The nanobody covered a patch of a bacterial RraA family protein where helices, loops and a short stretch of strand came together, mixing nonpolar side chains with charged ones.

Target sequence: MESKINLPAPLLPDSIIQRAKALGSALLADGMKDLGVENDGAMSRDINPVDIYMRVVGTAFTLETENGDNLPIHLSMKLLSEGYVMVIDGKGFSGAAYFGDLIARQARAVGAAAMIVDGCVRDRDELTEMGYPVFAAGFMQRGPVKKNPGRVNCPITCGGVRVNPGDLVVGDADGVTVVPREKIEEALAAAEKKDAYEVERREKIQAYTHAKVSGGKLFNLSPAWVDKQLVGLGIKL

Starting nanobody: DVQLQASGGGSVQAGGSLRLSCVASQNIQSLFFIGWYRQVPGSQRERVALIENNRIDYAGSVEGRFTISRDNAKNSIYLQMNNLKPEDSAVYYCRADDNGNYWGQGTQVTVSS

Computed backbone of the complex, before any changes:
Amino acid sequence: MESKINLPAPLLPDSIIQRAKALGSALLADGMKDLGVENDGAMSRDINPVDIYMRVVGTAFTLETENGDNLPIHLSMKLLSEGYVMVIDGKGFSGAAYFGDLIARQARAVGAAAMIVDGCVRDRDELTEMGYPVFAAGFMQRGPVKKNPGRVNCPITCGGVRVNPGDLVVGDADGVTVVPREKIEEALAAAEKKDAYEVERREKIQAYTHAKVSGGKLFNLSPAWVDKQLVGLGIKL
Amino acid sequence: DVQLQASGGGSVQAGGSLRLSCVASQNIQSLFFIGWYRQVPGSQRERVALIENNRIDYAGSVEGRFTISRDNAKNSIYLQMNNLKPEDSAVYYCRADDNGNYWGQGTQVTVSS
Repeated sequence: MESKINLPAPLLPDSIIQRAKALGSALLADGMKDLGVENDGAMSRDINPVDIYMRVVGTAFTLETENGDNLPIHLSMKLLSEGYVMVIDGKGFSGAAYFGDLIARQARAVGAAAMIVDGCVRDRDELTEMGYPVFAAGFMQRGPVKKNPGRVNCPITCGGVRVNPGDLVVGDADGVTVVPREKIEEALAAAEKKDAYEVERREKIQAYTHAKVSGGKLFNLSPAWVDKQLVGLGIKL
Repeated sequence: DVQLQASGGGSVQAGGSLRLSCVASQNIQSLFFIGWYRQVPGSQRERVALIENNRIDYAGSVEGRFTISRDNAKNSIYLQMNNLKPEDSAVYYCRADDNGNYWGQGTQVTVSS
């Protein structure tokens, strides 16, 4: 792999970060529909938080490496600051961990909001207790090597998704959604519209549950489109 | 870093009510989540109630008896605890997440039979 080290892209505005925090990975994947982005920006189901309560929203700081080599991670510490999310294409390598808790503590100390790797990590207990967001493809106790500078802040593919430096990254218990910088407003607006619909649906479900528990009259809880589609399919209930 | 200050604990008879408060040092809408945990001596902290986005999640043991609420203008959350039982006796902690875990000081709740 030929090395290249670039400065980070500009941080996303705080207004974008706060809107994304209110939405989460699943609503943003919904907001990505029909935008022509591979997999709606949803990373592979193999990329999971080390602990189910880990959350991240931030600006992509991209790394490309291979074969359990974490020298690019060490180099990146010199370029990181508050608000960046390290997104590490580790090629799905499972023969060694790319990092453990000490590297994660260093990343947090220099201001990185999270670490996301398409590869393995170690020190699962320590990472869980720390609470600093780490997303990985799995766990492996063998340590990394430190040989090649790799590529820093170049376009990458991570978890089957294209990630450019400066893209919006959102991670939670469901996984990671990446929104291309140029599509952020369109994706956020669509996701916010879907969120408003879901709020109304939750209120209806709560009202139905209350009626059921209090012995009241039940109503049709299904969205109206369900009944319409059943009629169109010739299904009578 | 998020600073959290919990208050409102006390002693109450079984069947009674208490209301806990937690004040955050920043806008609680900017947090990933915020809520209440409790701990009995010698046990791990357990989740009581949590607000994440537009979702509220309760532990099964308190559902229907406890209500979490928020006041964004005051950067505060509350836990209304009704029909208290002796097994609800614990130290109650406020927890928040913003790229890391933040815990408030505990407030003691004691429910006597």

Every structure here was predicted, and every change in binding was computed from those models rather than measured. Numbering is sequential along each chain, not by an antibody scheme.

At the start, binder F32 lay against target K21, R55, V56 and V57, while binder F33 and L50 rested on target Y53. Salt bridges joined binder E52 to target R55 and binder D98 to target K21. Each candidate was built on the best design so far, called the parent, and compared with it.

## Candidate 1: N54D

N54D, in CDR2, ranked worse than the starting design. The asparagine had hydrogen-bonded to target D195 and touched V199. Aspartate is similar in shape, but it lacks the amide donor and would put a negative charge beside D195. That repulsion is only an inference, since the candidate could not be placed reliably on the target.

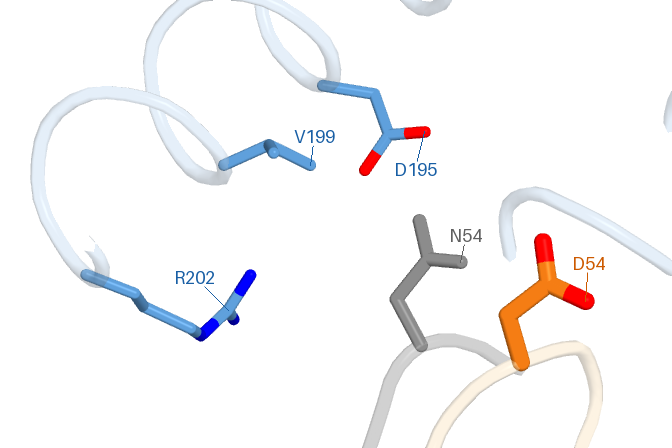
N54D near target D195, V199 and R202, with the old side chain in gray, the new one in orange and target residues in blue. Throughout, dashed lines are the polar contacts of just the one model drawn; the description keeps to bonds found in a majority of the models.

## Candidate 2: F32I+N54R+D98Y

F32I+N54R+D98Y, one swap in each CDR, was a far poorer predicted binder. No dependable complex emerged. The swaps removed the ring lying across target K21 and R55 to V57, the amide bonded to D195, and the charge paired with K21. Any of those losses could have mattered.

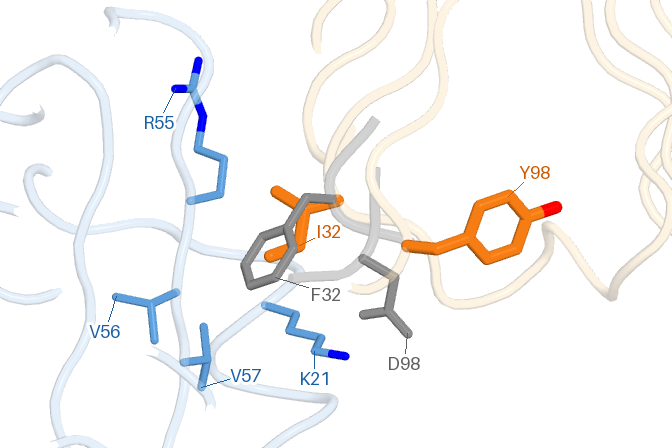
F32I and D98Y with target K21, R55, V56 and V57.

## Candidate 3: F32Y+L50I+G100L

F32Y+L50I+G100L ranked far worse, and its binding geometry was uncertain. Tyrosine added a hydroxyl to the well-surrounded CDR1 ring, isoleucine moved the branch point of a CDR2 side chain on target Y53, and leucine replaced a flexible CDR3 glycine that grazed target G131. Crowding or loop strain was plausible, but no single swap could be blamed.

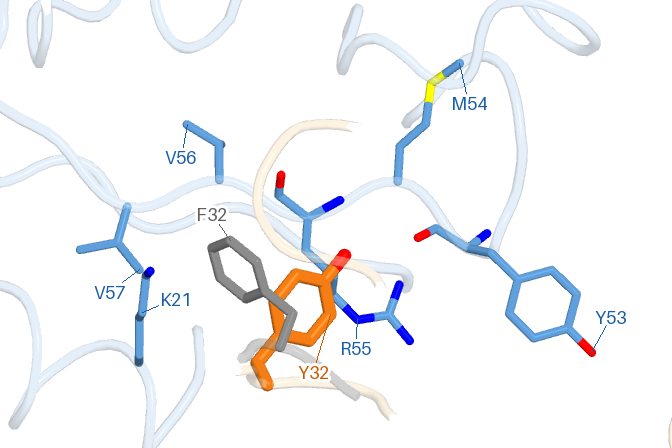
F32Y laid onto the earlier design's pose, with target K21, Y53, M54, R55, V56 and V57.

## Candidate 4: N99Y

N99Y, in CDR3, was a better predicted binder and became the parent. Asparagine had touched only target A113. Tyrosine kept that contact, spread across target K21, V56, V57 and P133, and hydrogen-bonded to the V57 backbone. A large ring with a polar tip probably suited this mostly nonpolar patch with an accessible backbone.

Elsewhere, binder R55 settled against target R202 and binder R95 against target Y53, while framework R47 lost its hydrogen bond to that tyrosine.

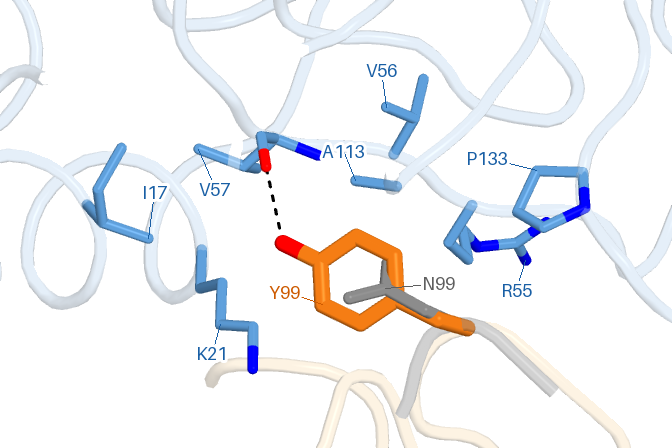
N99Y among target I17, K21, R55, V56, V57, A113 and P133.

## Candidate 5: S30T+E52R+N101D

Added to the N99Y parent, S30T+E52R+N101D was expected to be a much weaker binder. The model found no convincing placement. In the parent, S30 had made a backbone hydrogen bond to target K21, and N101 had only brushed target T128 and G131. E52R was the chemical suspect, because it gave the CDR2 partner of target R55 a repelling charge, though it was not tested alone.

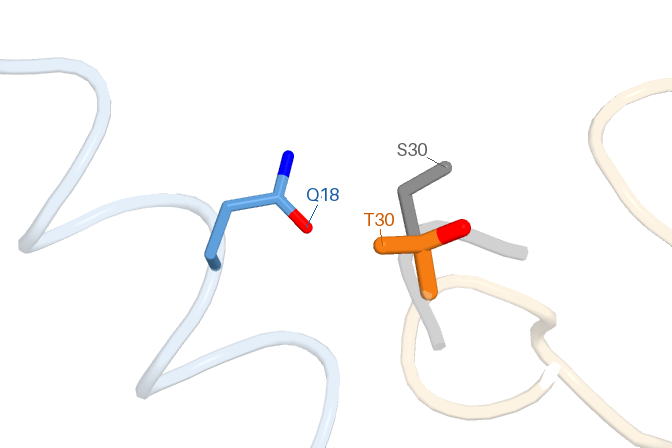
S30T beside target Q18.

## Candidate 6: N54I+R95M+G100D

N54I+R95M+G100D ranked far worse than the parent. Isoleucine could not reproduce the hydrogen bond to target D195, methionine replaced the arginine resting on Y53, and aspartate put bulk and charge where glycine had skimmed target G131 and Y132. Without a trustworthy structure, the cause stayed open.

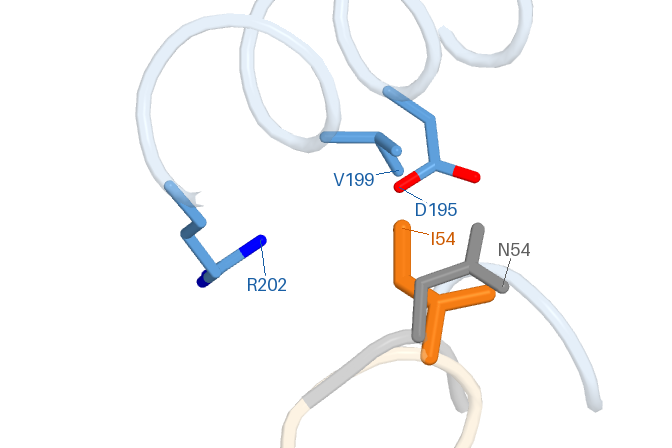
N54I superimposed on the earlier design's pose, with target D195, V199 and R202.

## Candidate 7: F32Y+E52Y+N53M

With F32Y+E52Y+N53M, the nanobody was a much poorer predicted binder, and its new contacts could not be assigned. E52Y removed the charge that had paired with target R55, N53M lengthened the side chain on target A22, and F32Y enlarged the ring beside V56 and V57. Both candidates carrying F32Y had now fared badly, but each had other swaps aboard.

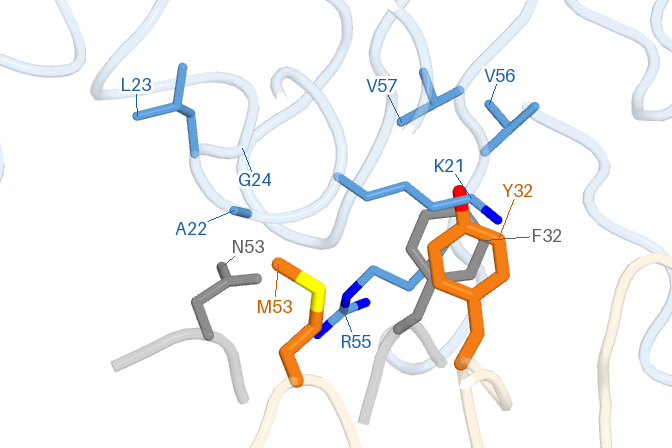
F32Y and N53M with target K21, A22, L23, G24, R55, V56 and V57.

## Candidate 8: F32D+F33Y+D98L

F32D+F33Y+D98L ranked far worse and had no well-defined binding mode. Aspartate at binder position 32 might seem to suit target K21 and R55, but the phenylalanine had also covered two valines, where burying a charge would be costly. Meanwhile, D98L removed the salt bridge to K21, and F33Y added a hydroxyl to the ring on target Y53 and R55. The effects could not be separated.

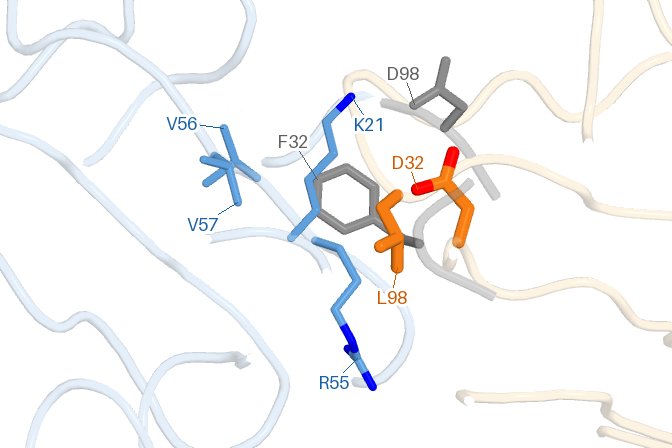
F32D and D98L beside target K21, R55, V56 and V57.

## Candidate 9: R95K+D98R+Y99L

The CDR3 swaps R95K+D98R+Y99L were expected to make a far weaker binder. The modelled complex was unreliable, so the clues came from the parent. D98R put a positive charge where an acid had met target K21, Y99L gave up the ring and the hydroxyl near V57, and R95K removed the flat guanidinium from the residue on target Y53.

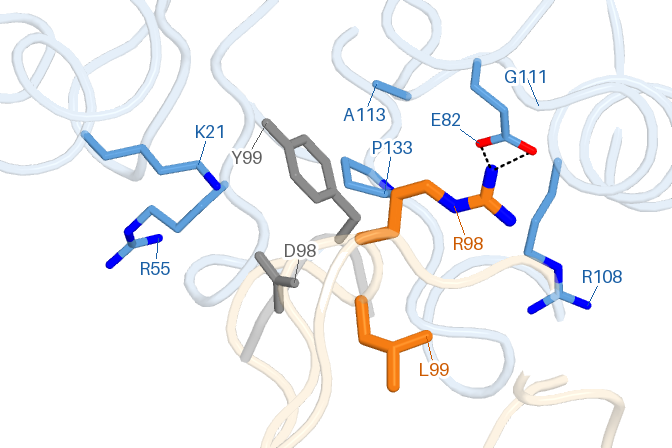
Y99L and D98R with target K21, R55, E82, R108, G111, A113 and P133.

## Candidate 10: S30T+D97N+N101D

S30T+D97N+N101D ranked far better and was carried forward with N99Y as the new parent. In CDR1, T30 kept the backbone hydrogen bond to target K21 and added contact with Q18. In CDR3, D97 had hardly reached target Y53 and R55, whereas N97 hydrogen-bonded to the Y53 backbone. Binder D101 made no lasting contact, where asparagine had brushed target T128 and G131.

CDR2 changed partners too: binder R55 gained a salt bridge to target D195, while binder N54 let go of D195 and V199. No swap could take sole credit. However, S30T and N101D had also been in candidate 5, so the contrast pointed to harm from E52R, help from D97N, or both.

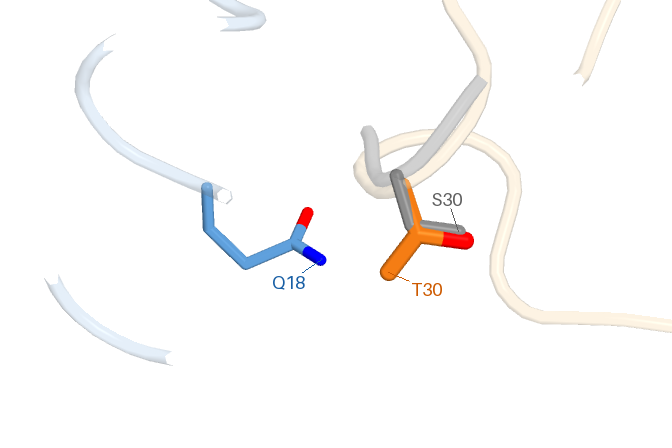
S30T next to target Q18.

## Candidate 11: F33S

F33S, in CDR1, was a far poorer predicted binder than the new parent. Phenylalanine had lain against target Y53 and R55, but serine held no consistent contact. Tyrosine and arginine both offer flat surfaces to an aromatic ring, and a small polar side chain apparently could not reach them.

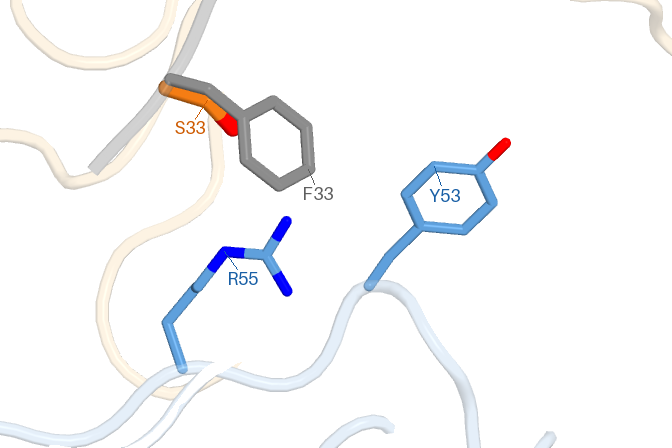
F33S with target Y53 and R55.

## Candidate 12: F33I

F33I also ranked far worse. Isoleucine still touched target Y53 and R55, so simply occupying the site with something hydrophobic was not enough. Together with F33S, this suggested a need for the ring's flat shape or aromatic character. Binder R55 also lost its salt bridge to target D195 as binder N54 regained its hydrogen bond there, which may have contributed.

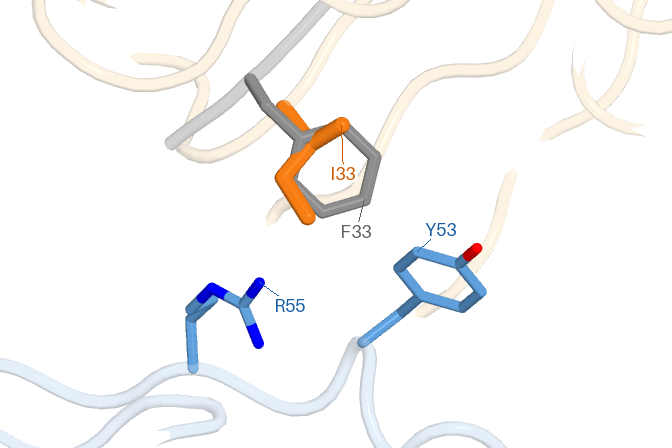
F33I with target Y53 and R55.

## Candidate 13: F33L+R55T+D98H

F33L+R55T+D98H was expected to be a much weaker binder and could not be positioned with confidence. Binder R55, in CDR2, had bridged to target D195 and E198 while lying against the like-charged R202. Threonine had neither the reach nor the charge for that. The candidate also lacked the F33 ring and the acid facing target K21, leaving several plausible causes.

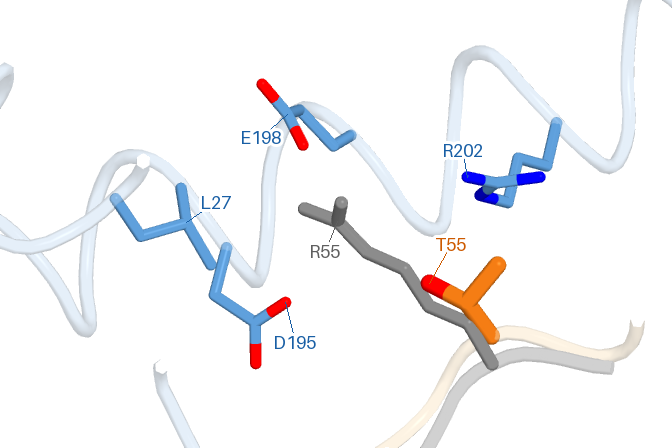
Binder R55T overlaid on the earlier design's pose, with target L27, D195, E198 and R202.

## Candidate 14: N53M+R55H+Y99Q

N53M+R55H+Y99Q ranked far worse. Binder M53 still touched target A22 and L23 but lost asparagine's hydrogen bonds to the K21 and L23 backbone. Binder H55 stayed against target R202 and hydrogen-bonded to it, without the salt bridges to D195 and E198.

Binder Q99 kept the bond to the target V57 backbone and the contact with V56, but no longer packed against V57 or A113. Binder N97 picked up contact with target R55, which apparently did not offset the combined losses.

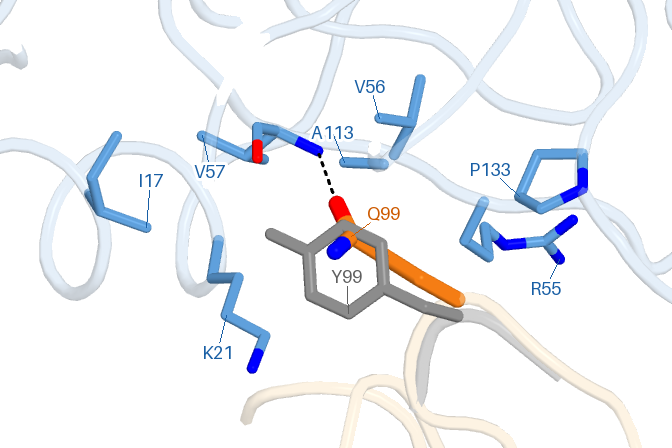
Y99Q among target I17, K21, R55, V56, V57, A113 and P133.

## Candidate 15: N97K+D98Q+Y99M

Changing consecutive CDR3 residues with N97K+D98Q+Y99M gave a far poorer predicted binder. K97 bonded to the target backbone at G131 instead of Y53, and neutral Q98 lost the K21 salt bridge without finding a steady partner. M99 touched target A113 and Y132 but left V56 and V57. In CDR2, N54 returned to target D195 and V199, and binder R55 lost its bridge to D195. The penalty may have been shared among these changes.

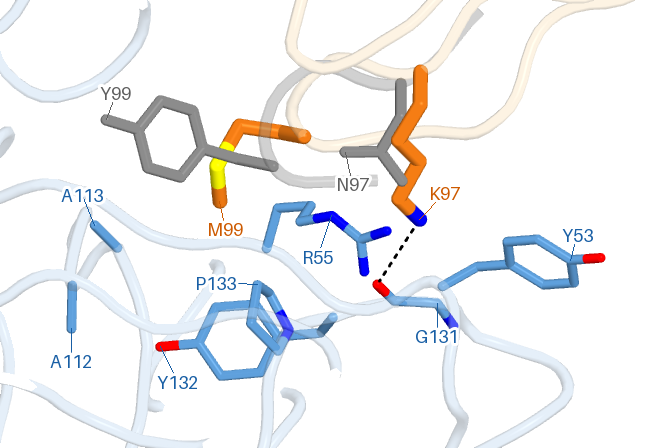
Y99M and N97K with target Y53, R55, A112, A113, G131, Y132 and P133.

## Candidate 16: N97Y

N97Y ranked about level with the parent, which was kept. Tyrosine gave up the hydrogen bond to the target Y53 backbone, but lay against target M54 and R55 and bonded to the backbone of R55 and G131. The position seemed to accept different ways of engaging the backbone, and the contacts did not explain why the broader footprint brought no gain.

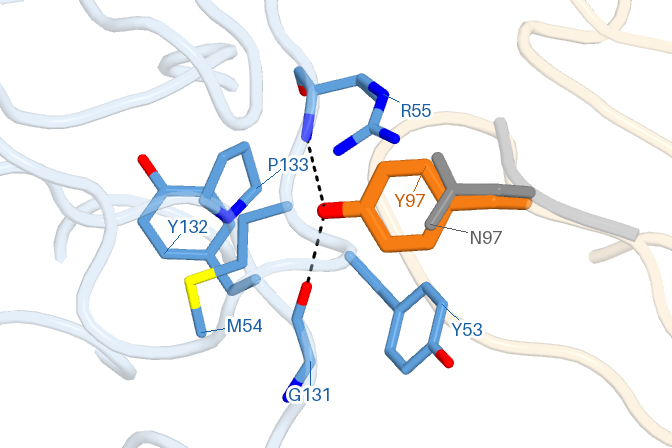
N97Y with target Y53, M54, R55, G131, Y132 and P133.

## Candidate 17: L31S

L31S, in CDR1, was expected to be a far weaker binder. Leucine had made only glancing contact with target K21 and serine made none that persisted, which hardly explained so large a drop. Leucine may have supported the loop that presented F32 and F33.

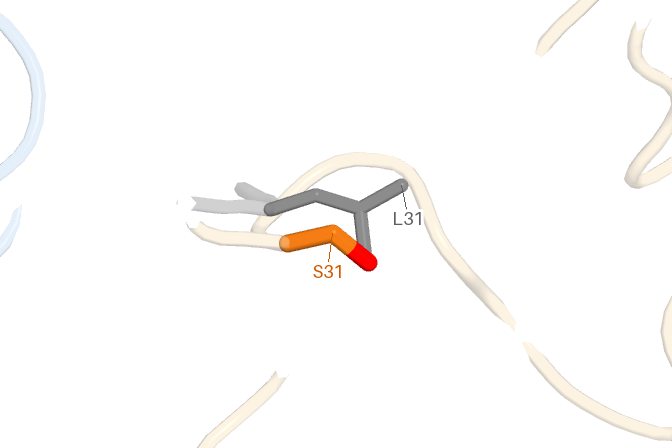
L31S, with no target residue close enough to be drawn.

## The best design and what the target wanted

Candidate 10 was the best overall. It carried S30T+D97N+N99Y+N101D, ranked far better than the start and had a confidently predicted interface.

Final sequence: DVQLQASGGGSVQAGGSLRLSCVASQNIQTLFFIGWYRQVPGSQRERVALIENNRIDYAGSVEGRFTISRDNAKNSIYLQMNNLKPEDSAVYYCRANDYGDYWGQGTQVTVSS

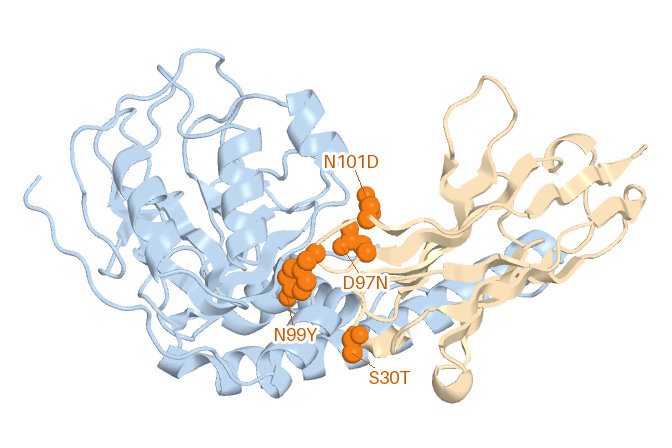
The whole final complex, with the target in pale blue, the binder in pale orange and side chains that differ from the start as orange spheres.

The predictions favored aromatic rings at the core of the interface. Single swaps supported binder Y99, covering target V56, V57 and A113 while bonding to the backbone, and binder F33, against target Y53 and R55. They also supported keeping binder L31 despite its minimal contact. Binder F32 looked important too, although it was only changed alongside other residues.

Around those rings, the favored design matched charges: binder E52 with target R55, binder D98 with target K21, and binder R55 with target D195 and E198. Binder T30, N53 and N97 added backbone hydrogen bonds, with tyrosine doing about as well at 97. The case for these charged and polar positions rested mainly on contacts and combined swaps.

The predictions argued against serine or isoleucine at binder position 33, serine at 31 and aspartate at 54. Less directly, they argued against replacing F32 or Y99, and against neutralizing or reversing the charges that formed the salt bridges.